The target is a DUF4326 domain-containing protein from Sphingomonadaceae, possibly just one domain of it. Its site combines helices and loops, with exposed leucines beside charged side chains. The binder is a nanobody, numbered sequentially rather than by an antibody scheme. All structures and binding effects here are computed, not measured.

Target: MITGNRRASGPPETFGNRPRRLQRTRRRNAFTPAGAIYVGRPTLWSNPFAGRPHIGHARSVILYRAWLADDLTPRILAAAGFGMDEIRTLARWRRRLLKALPRIAGKNLQCWCPTTSSWCHADVLLALANGATAE

Starting nanobody: QVQLQESGGGLVQAGGSLRLSCAASGSVNSKAIMGWYRQAPGKQREFVAISSSTGTTYAGSVKGRFTISRDNAKNTVYLQMNSLEPEDTAVYYCNVLTSSGEYWGQGTQVTVSA

The two are predicted to dock like this:
């Protein structure tokens, strides 16, 4: 079993029932199971870096984590193609998201990514809201 | 690489206070999100509090009783727990979210007796 940084031994799991990522699909008419929260667009929880022409999916999740950790300076965001009004919007959005974090605590989070995908912003949210680790 | 070590847990009577500490080894910038989570026997781990560059967020069950603070010079986050109740009994875990990953401590036991 591999447990590096995000793979390091996280807090011991003495209880097997933990919140997890769910996939939203059109085959199920985009159904959100009871008790789960959809975290894609256009929700507060969505990834503002996803779907941009010059940002691949994996990098968008890396930027999402860096954004929440307040490690994206205005200069870095400008270089990634964000204008000043957008940069200010991202700062306010981050604040609202972190304040709202208890609303998703203990709940499964649904996004469009396959549950087997190595890169999904919902995993960042799960870790932050619940202290759960994927391993 | 960041390693976390919690301390300050123990046994305390209801109404009492404890202060938990979580020291981070390695490079953690002052803007990283540091937080506390807890897990009681037979229950899911639950959110307690986080400290970020824009302020703090608390679970409703601890708001007004617990205070998170941080000392960036020591790379340490604290949880001051006042007016403790038996339902606060749990293993308390520290967490740091950085741009490179999430890091967890091993936990410290808090037991609140009636």
């Amino acid at each position: 079993m591999i447990t590096g940084n995000r793979r390091a031994s996280g807090p011991p799991e003495t209880f097997g029932n933990r919140p997890r990522r769910l996939q939203r699909t059109r085959r199920r008419n985009a159904f959100t199971p009871a008790g789960a929260i959809y975290v894609g667009r256009p929700t507060l929880w969505s990834n503002p870096f996803a779907g941009r022409p010059h940002i691949g999916h994996a990098r968008s999740v890396i930027l999402y984590r860096a954004w929440l950790a307040d490690d994206l300076t205005p200069r870095i965001l400008a270089a990634a193609g964000f204008g000043m009004d957008e940069i200010r919007t991202l700062a306010r959005w981050r604040r609202r998201l972190l304040k709202a974090l208890p609303r998703i605590a203990g709940k499964n989070l649904q996004c469009w990514c396959p549950t087997t995908s190595s890169w999904c912003h919902a995993d960042v949210l799960l870790a932050l809201a619940n202290g759960a680790t994927a391993e | 690489q960041v390693q976390l070590q919690e301390s300050g847990g123990g046994l305390v009577q209801a109404g009492g206070s404890l202060r938990l500490s979580c020291a981070a080894s390695g490079s953690v910038n002052s803007k990283a999100i540091m937080g506390w989570y807890r897990q009681a026997p037979g229950k899911q781990r639950e959110f307690v509090a986080i400290s970020s560059s824009t302020g703090t967020t608390y679970a409703g069950s601890v708001k007004g009783r617990f205070t998170i603070s941080r000392d960036n010079a020591k790379n340490t986050v604290y949880l001051q727990m006042n007016s403790l109740e038996p339902e606060d009994t749990a293993v308390y875990y520290c967490n740091v979210l950085t741009s490179s990953g999430e890091y967890w401590g091993q936990g410290t036991q808090v037991t609140v007796s009636a």

At the start, binder Ile33 rests on target Leu68, Ala69, Leu98 and Leu128. The nanobody's CDR2 and CDR3 loops reach target Asp70 and Asp71, while its framework lies against the loop around target Gly131.

Problem: If p.Ser53Tyr in CDR2 were the only difference from the starting design, would predicted binding remain the same?

Solution: No, it would decrease sharply. Binder Ser53 hydrogen-bonds to target Asp70 and Arg94, whereas the tyrosine candidate has no reliable pose. The ring is probably too bulky for this polar spot.

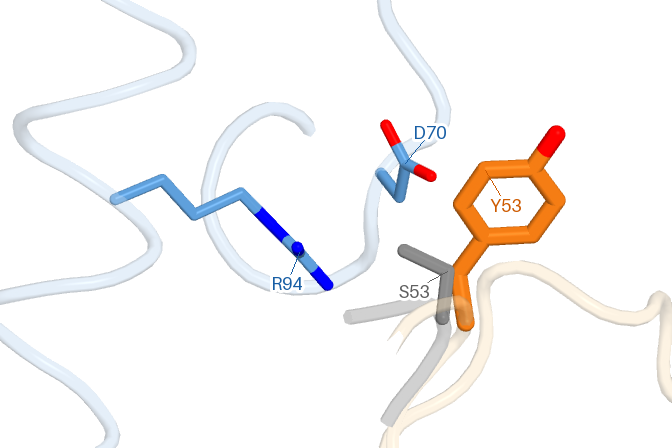
Binder p.Ser53Tyr overlaid on the earlier pose near target Asp70 and Arg94, with the old side chain gray, the new one orange and target residues blue. Here and below, any dashes link polar atoms that lie close in one sampled model; only those that persist from model to model count as bonds in the text.

Problem: Is complex formation predicted to be favoured or disfavoured by p.Ser99Ala/p.Gly101Ser in CDR3?

Solution: Strongly disfavoured. Binder Ser99 lies against target Ala66 and hydrogen-bonds to Asp71, and binder Gly101 grazes target Arg65. The candidate cannot be placed with confidence. Losing the hydroxyl or the glycine's flexibility might matter, but the swaps cannot be separated.

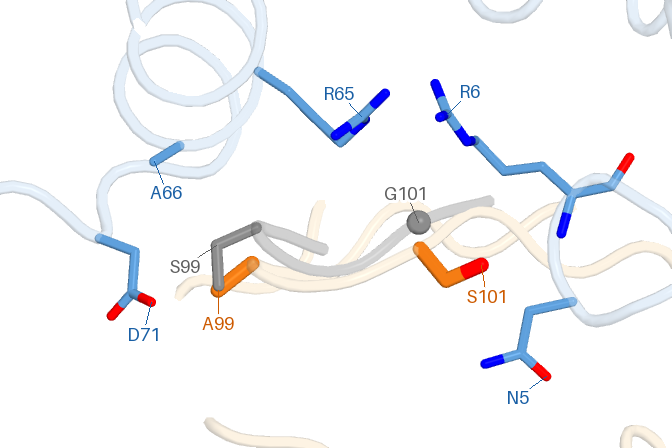
Binder p.Ser99Ala/p.Gly101Ser overlaid on the earlier pose near target Arg65, Ala66 and Asp71.

Problem: I'd welcome your opinion on whether p.Ser100Lys/p.Glu102Asn in CDR3 pushes predicted affinity up or down.

Solution: Up, and this becomes the running best. Binder Lys100 only brushes target Arg65, as serine did, and Asn102 touches target Ala127 less than glutamate did. Binder Arg45 also loses its salt bridge to target Glu13. The contacts do not explain the gain.

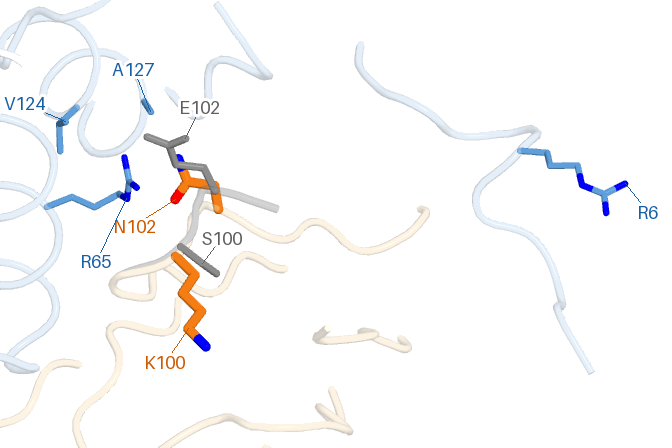
Binder p.Ser100Lys/p.Glu102Asn with target Arg6, Arg65, Val124 and Ala127.

Problem: For predicted binding, is p.Ser53Pro/p.Gly101Leu, in CDR2 and CDR3, an upgrade or a downgrade?

Solution: A large downgrade, with no dependable pose. Proline removes the hydroxyl that bonds to target Asp70 and Arg94 and constrains the backbone, while leucine adds bulk near target Arg65. Either could be responsible.

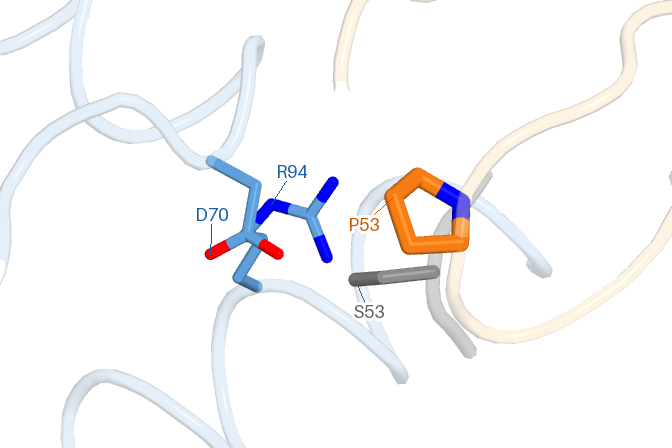
Binder p.Ser53Pro with target Asp70 and Arg94.

Problem: Is p.Asn29Pro/p.Ser53Gly, in CDR1 and CDR2, expected to compromise recognition of the target?

Solution: No, recognition is about the same, and the running best stays. Binder Asn29 gives up a hydrogen bond to target Asp71, and Ser53 its bonds to target Asp70 and Arg94. Neither replacement makes steady contact. These bonds seem dispensable here, suggesting that size matters more than the hydroxyl at position 53.

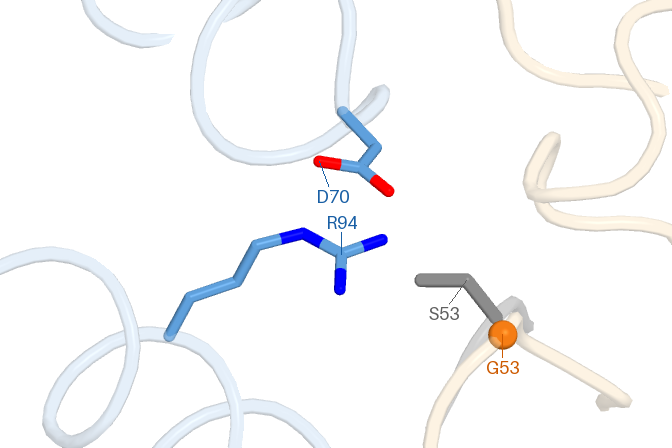
Binder p.Ser53Gly with target Asp70 and Arg94.

Problem: Could you check whether p.Ser53Ala/p.Ser99Thr, in CDR2 and CDR3, gives the target a stronger predicted partner than the running best?

Solution: No, a much weaker one, with an uncertain placement. Alanine cannot keep serine's bonds to target Asp70 and Arg94. Binder Ser99 sits close against target Ala66, bonding to Asp71 and, through its backbone, to Arg65. Threonine's extra methyl may crowd that space, though neither swap is isolated.

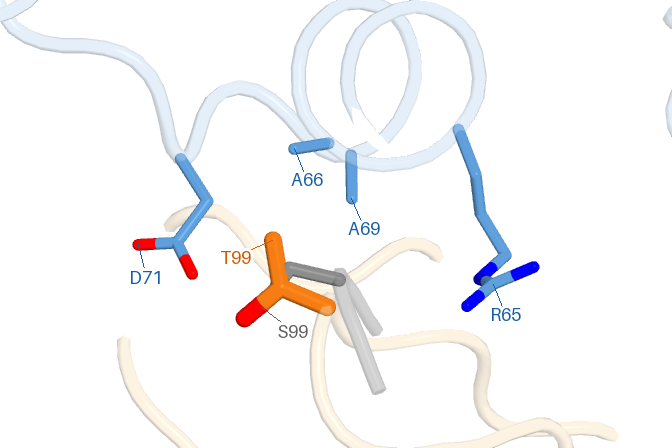
Binder p.Ser99Thr overlaid on the earlier pose near target Arg65, Ala66, Ala69 and Asp71.

Problem: If p.Ser52Thr/p.Thr57Asn in CDR2 were the only difference from the running best, would predicted binding remain the same?

Solution: No, it would fall steeply. Binder Ser52 skims target Arg94 and Leu98, while Thr57 hydrogen-bonds to the backbone of target Leu98 and rests on Pro102. No convincing pose emerges. Asparagine may not reproduce threonine's fit, or position 52 may lack room.

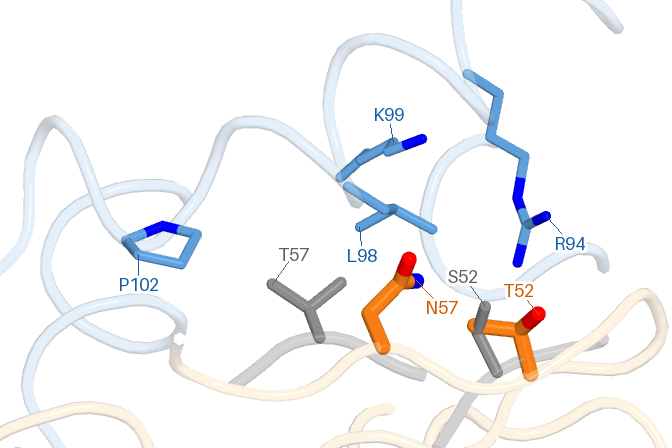
Binder p.Ser52Thr/p.Thr57Asn with target Arg94, Leu98, Lys99 and Pro102.

Problem: Is modelled complex formation favoured or disfavoured by p.Ser53Ala/p.Thr57Asp in CDR2?

Solution: Heavily disfavoured, leaving the pose unresolved. Both swaps remove hydroxyls, one facing target Asp70 and Arg94, the other near the backbone of target Leu98. Aspartate would be a poor partner for a backbone carbonyl, but the alanine may share the blame.

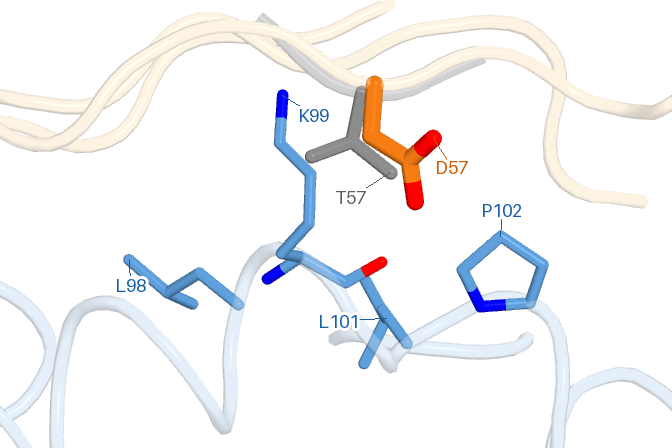
Binder p.Thr57Asp overlaid on the earlier pose near target Leu98, Lys99, Leu101 and Pro102.

Problem: In your opinion, does p.Tyr58Phe/p.Leu97Gly, in CDR2 and CDR3, push expected affinity up or down?

Solution: Neither direction, it seems, so the running best stays. Binder position 58 just grazes target Pro102 with either ring. Leu97 leans on target Arg65, whereas Gly97 only brushes target Ala69. The leucine apparently contributes little.

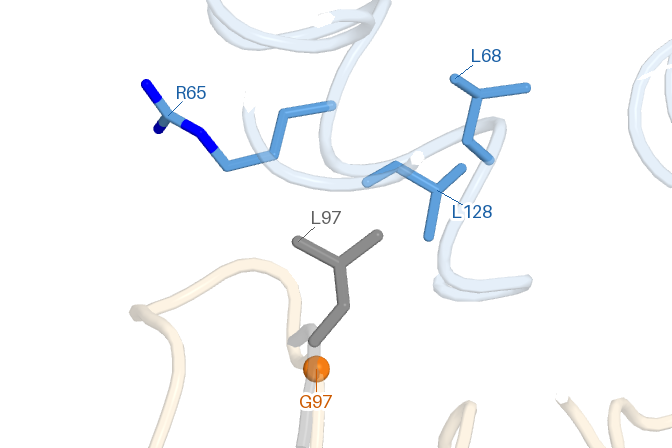
Binder p.Leu97Gly with target Arg65, Leu68 and Leu128.

Problem: For modelled binding, is p.Ile33Glu/p.Tyr58Trp, in CDR1 and CDR2, an upgrade or a downgrade?

Solution: A severe downgrade, without a trustworthy pose. Binder Ile33 nestles among target Ala69, Leu98 and Leu128, where burying a charge should be costly. That is a plausible cause, although the larger tryptophan near target Pro102 could contribute.

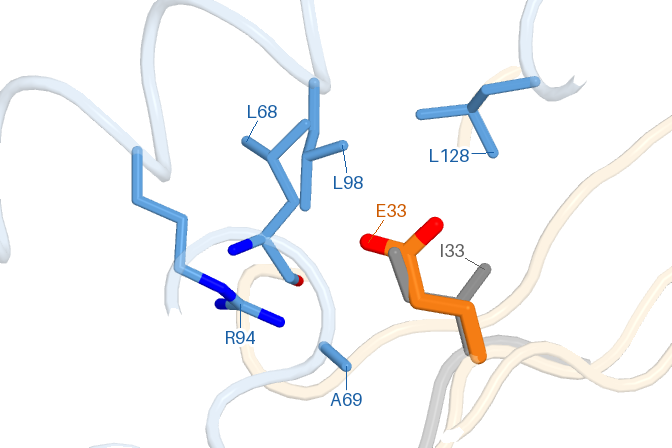
Binder p.Ile33Glu overlaid on the earlier pose near target Leu68, Ala69, Leu98 and Leu128.

Problem: Does p.Ser99Val in CDR3 compromise predicted recognition?

Solution: Yes, badly, and no firm pose remains. Valine replaces a small polar residue with a branched, greasy one beside target Arg65, Ala66 and Asp71. This lone swap suggests, in keeping with the threonine candidate, that the position has little spare room.

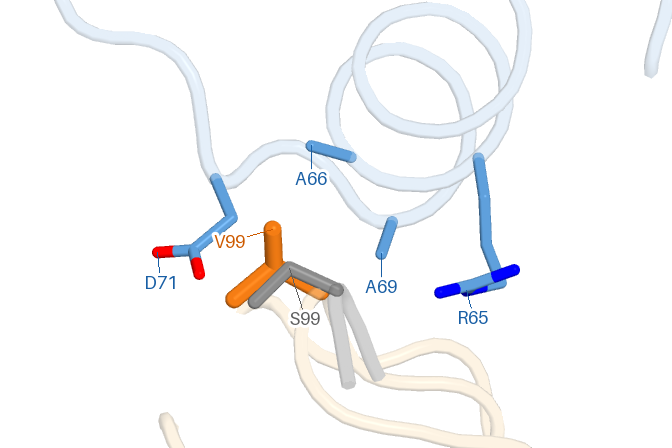
Binder p.Ser99Val overlaid on the earlier pose near target Arg65, Ala66, Ala69 and Asp71.

Problem: If you have time, could you check whether p.Ile33Tyr/p.Ser53Arg, in CDR1 and CDR2, makes a stronger predicted partner?

Solution: No, a far weaker one that cannot be positioned reliably. Tyrosine enlarges the side chain facing target Ala69, Leu98 and Leu128. Arginine could pair with target Asp70, but brings bulk and a like charge next to Arg94. Crowding at either position is plausible.

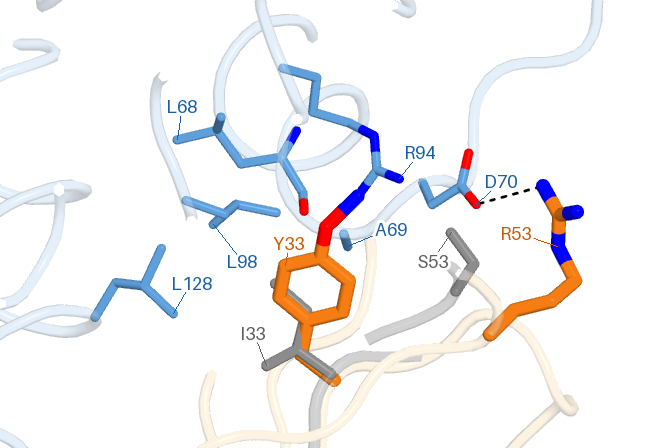
Binder p.Ile33Tyr/p.Ser53Arg overlaid on the earlier pose near target Ala69, Asp70, Arg94, Leu98 and Leu128.

Problem: If p.Ser99Gly in CDR3 were the only difference from the running best, would computed binding remain the same?

Solution: No, it would increase, giving a new running best. Serine's side-chain contacts with target Ala66 and Asp71 disappear, but Gly99 hydrogen-bonds through its backbone to both Arg65 and Asp71 of the target. Binder Ser53 also settles against target Asp70. Having no side chain probably lets the loop approach closely, which alanine may not allow.

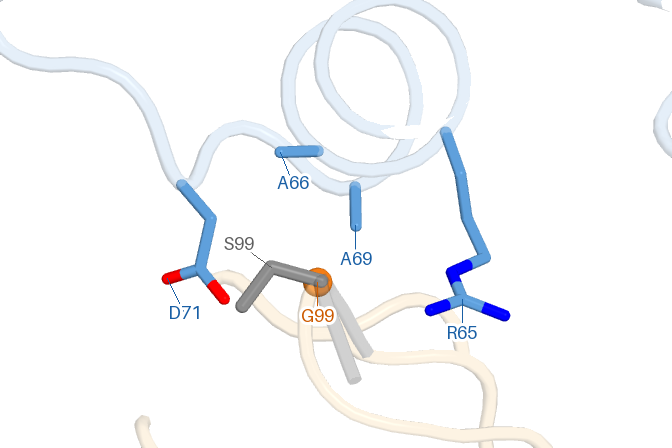
Binder p.Ser99Gly with target Arg65, Ala66, Ala69 and Asp71.

Problem: Is complex formation expected to be favoured or disfavoured by p.Ile33Met/p.Gly99Met, in CDR1 and CDR3?

Solution: Greatly disfavoured, with no credible pose. Met33 stays hydrophobic but changes the shape presented to target Ala69, Leu98 and Leu128. Met99 puts a long side chain where the backbone meets target Arg65 and Asp71. Earlier results make the latter a likely, though unproven, cause.

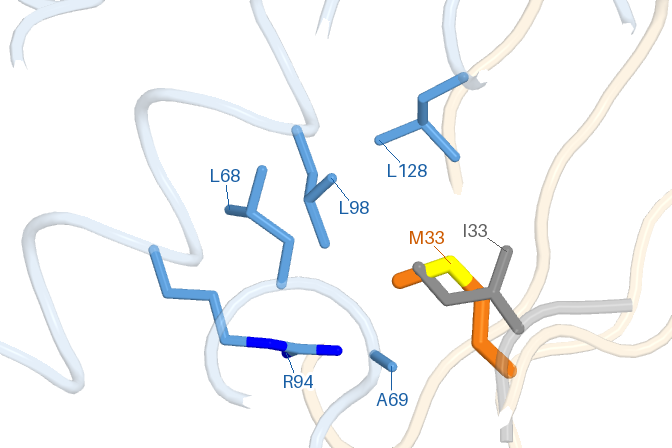
Binder p.Ile33Met overlaid on the earlier pose near target Leu68, Ala69, Leu98 and Leu128.

Problem: Would you say p.Val28Ile/p.Leu97Phe, in CDR1 and CDR3, pushes modelled affinity up or down?

Solution: Up, and it becomes the running best. Binder position 28 makes no steady contact before or after. Phe97 keeps leucine's contact with target Arg65 and spreads onto Leu68, Ala69, Val124 and Leu128. The backbone bond to target Arg65 passes from binder Gly99 to Thr98, and binder Ser53 loses its packing against target Asp70. The ring probably helps by filling a hydrophobic patch that leucine underuses, though it is not tested alone.

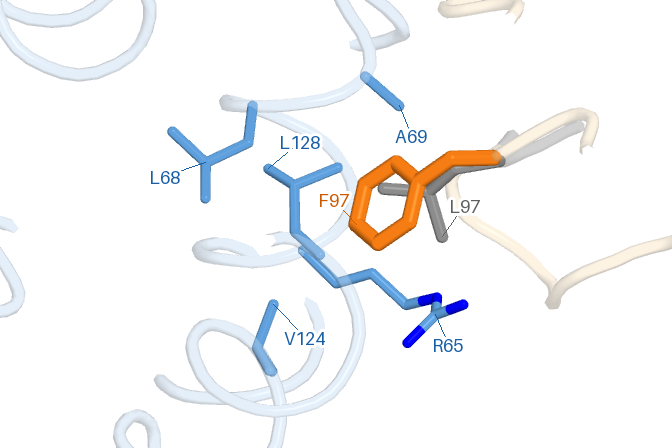
Binder p.Leu97Phe with target Arg65, Leu68, Ala69, Val124 and Leu128.

Problem: For predicted binding, is p.Ser52Asn/p.Thr57Ile in CDR2 an upgrade or a downgrade?

Solution: A downgrade. Binder Asn52 only skims target Arg94 and Leu98, adding little over serine. Ile57 rests on target Leu98 and Pro102 but loses threonine's bond to the Leu98 backbone and its contact with Lys99. Binder Phe47 also leaves target Leu101, and binder Ser53 loses its bond to target Arg94. Nonpolar packing seems not to replace the hydroxyl, though position 52 changes too.

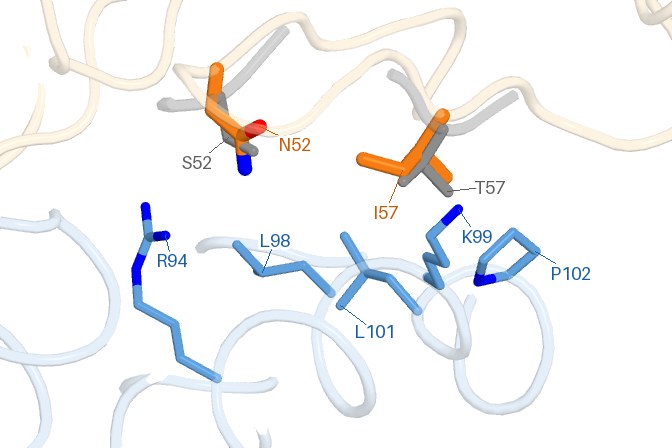
Binder p.Ser52Asn/p.Thr57Ile with target Arg94, Leu98, Lys99 and Pro102.

The best design overall carries p.Val28Ile/p.Leu97Phe/p.Ser99Gly/p.Ser100Lys/p.Glu102Asn. It is predicted to bind far better than the start, with a confidently modelled interface.

Final nanobody: QVQLQESGGGLVQAGGSLRLSCAASGSINSKAIMGWYRQAPGKQREFVAISSSTGTTYAGSVKGRFTISRDNAKNTVYLQMNSLEPEDTAVYYCNVFTGKGNYWGQGTQVTVSA

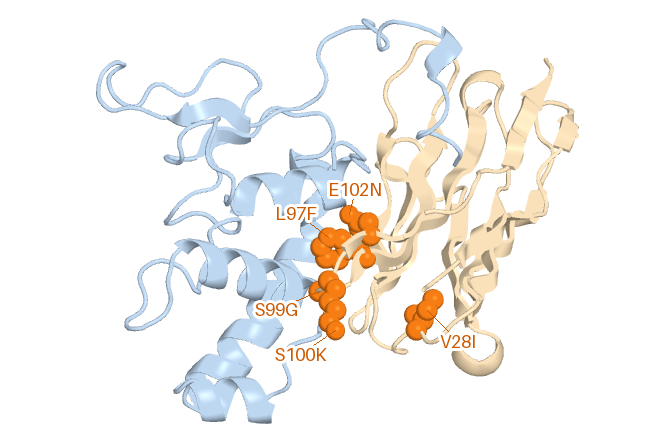
The whole final complex, with the target pale blue, the binder pale orange and side chains that differ from the start as orange spheres.

The predictions favour a binder that covers the target's hydrophobic patch of Leu68, Ala69, Leu98, Val124 and Leu128, using isoleucine at 33 and phenylalanine at 97. At the polar rim they favour small residues: glycine at 99, so the CDR3 backbone can reach target Arg65 and Asp71, and serine or possibly glycine at 53, beside target Asp70 and Arg94. They also favour keeping binder Thr57 against the backbone of target Leu98. Binder Lys100 and Asn102 help as a pair, for unclear reasons. Framework Tyr37, Gln44, Arg45, Phe47 and Trp104 extend the interface but are never varied.

The clearest things to avoid are a bulky side chain at binder position 53 and a branched one at 99. Replacing binder Ile33 or Thr57 also looks unfavourable, although that evidence comes only from paired swaps.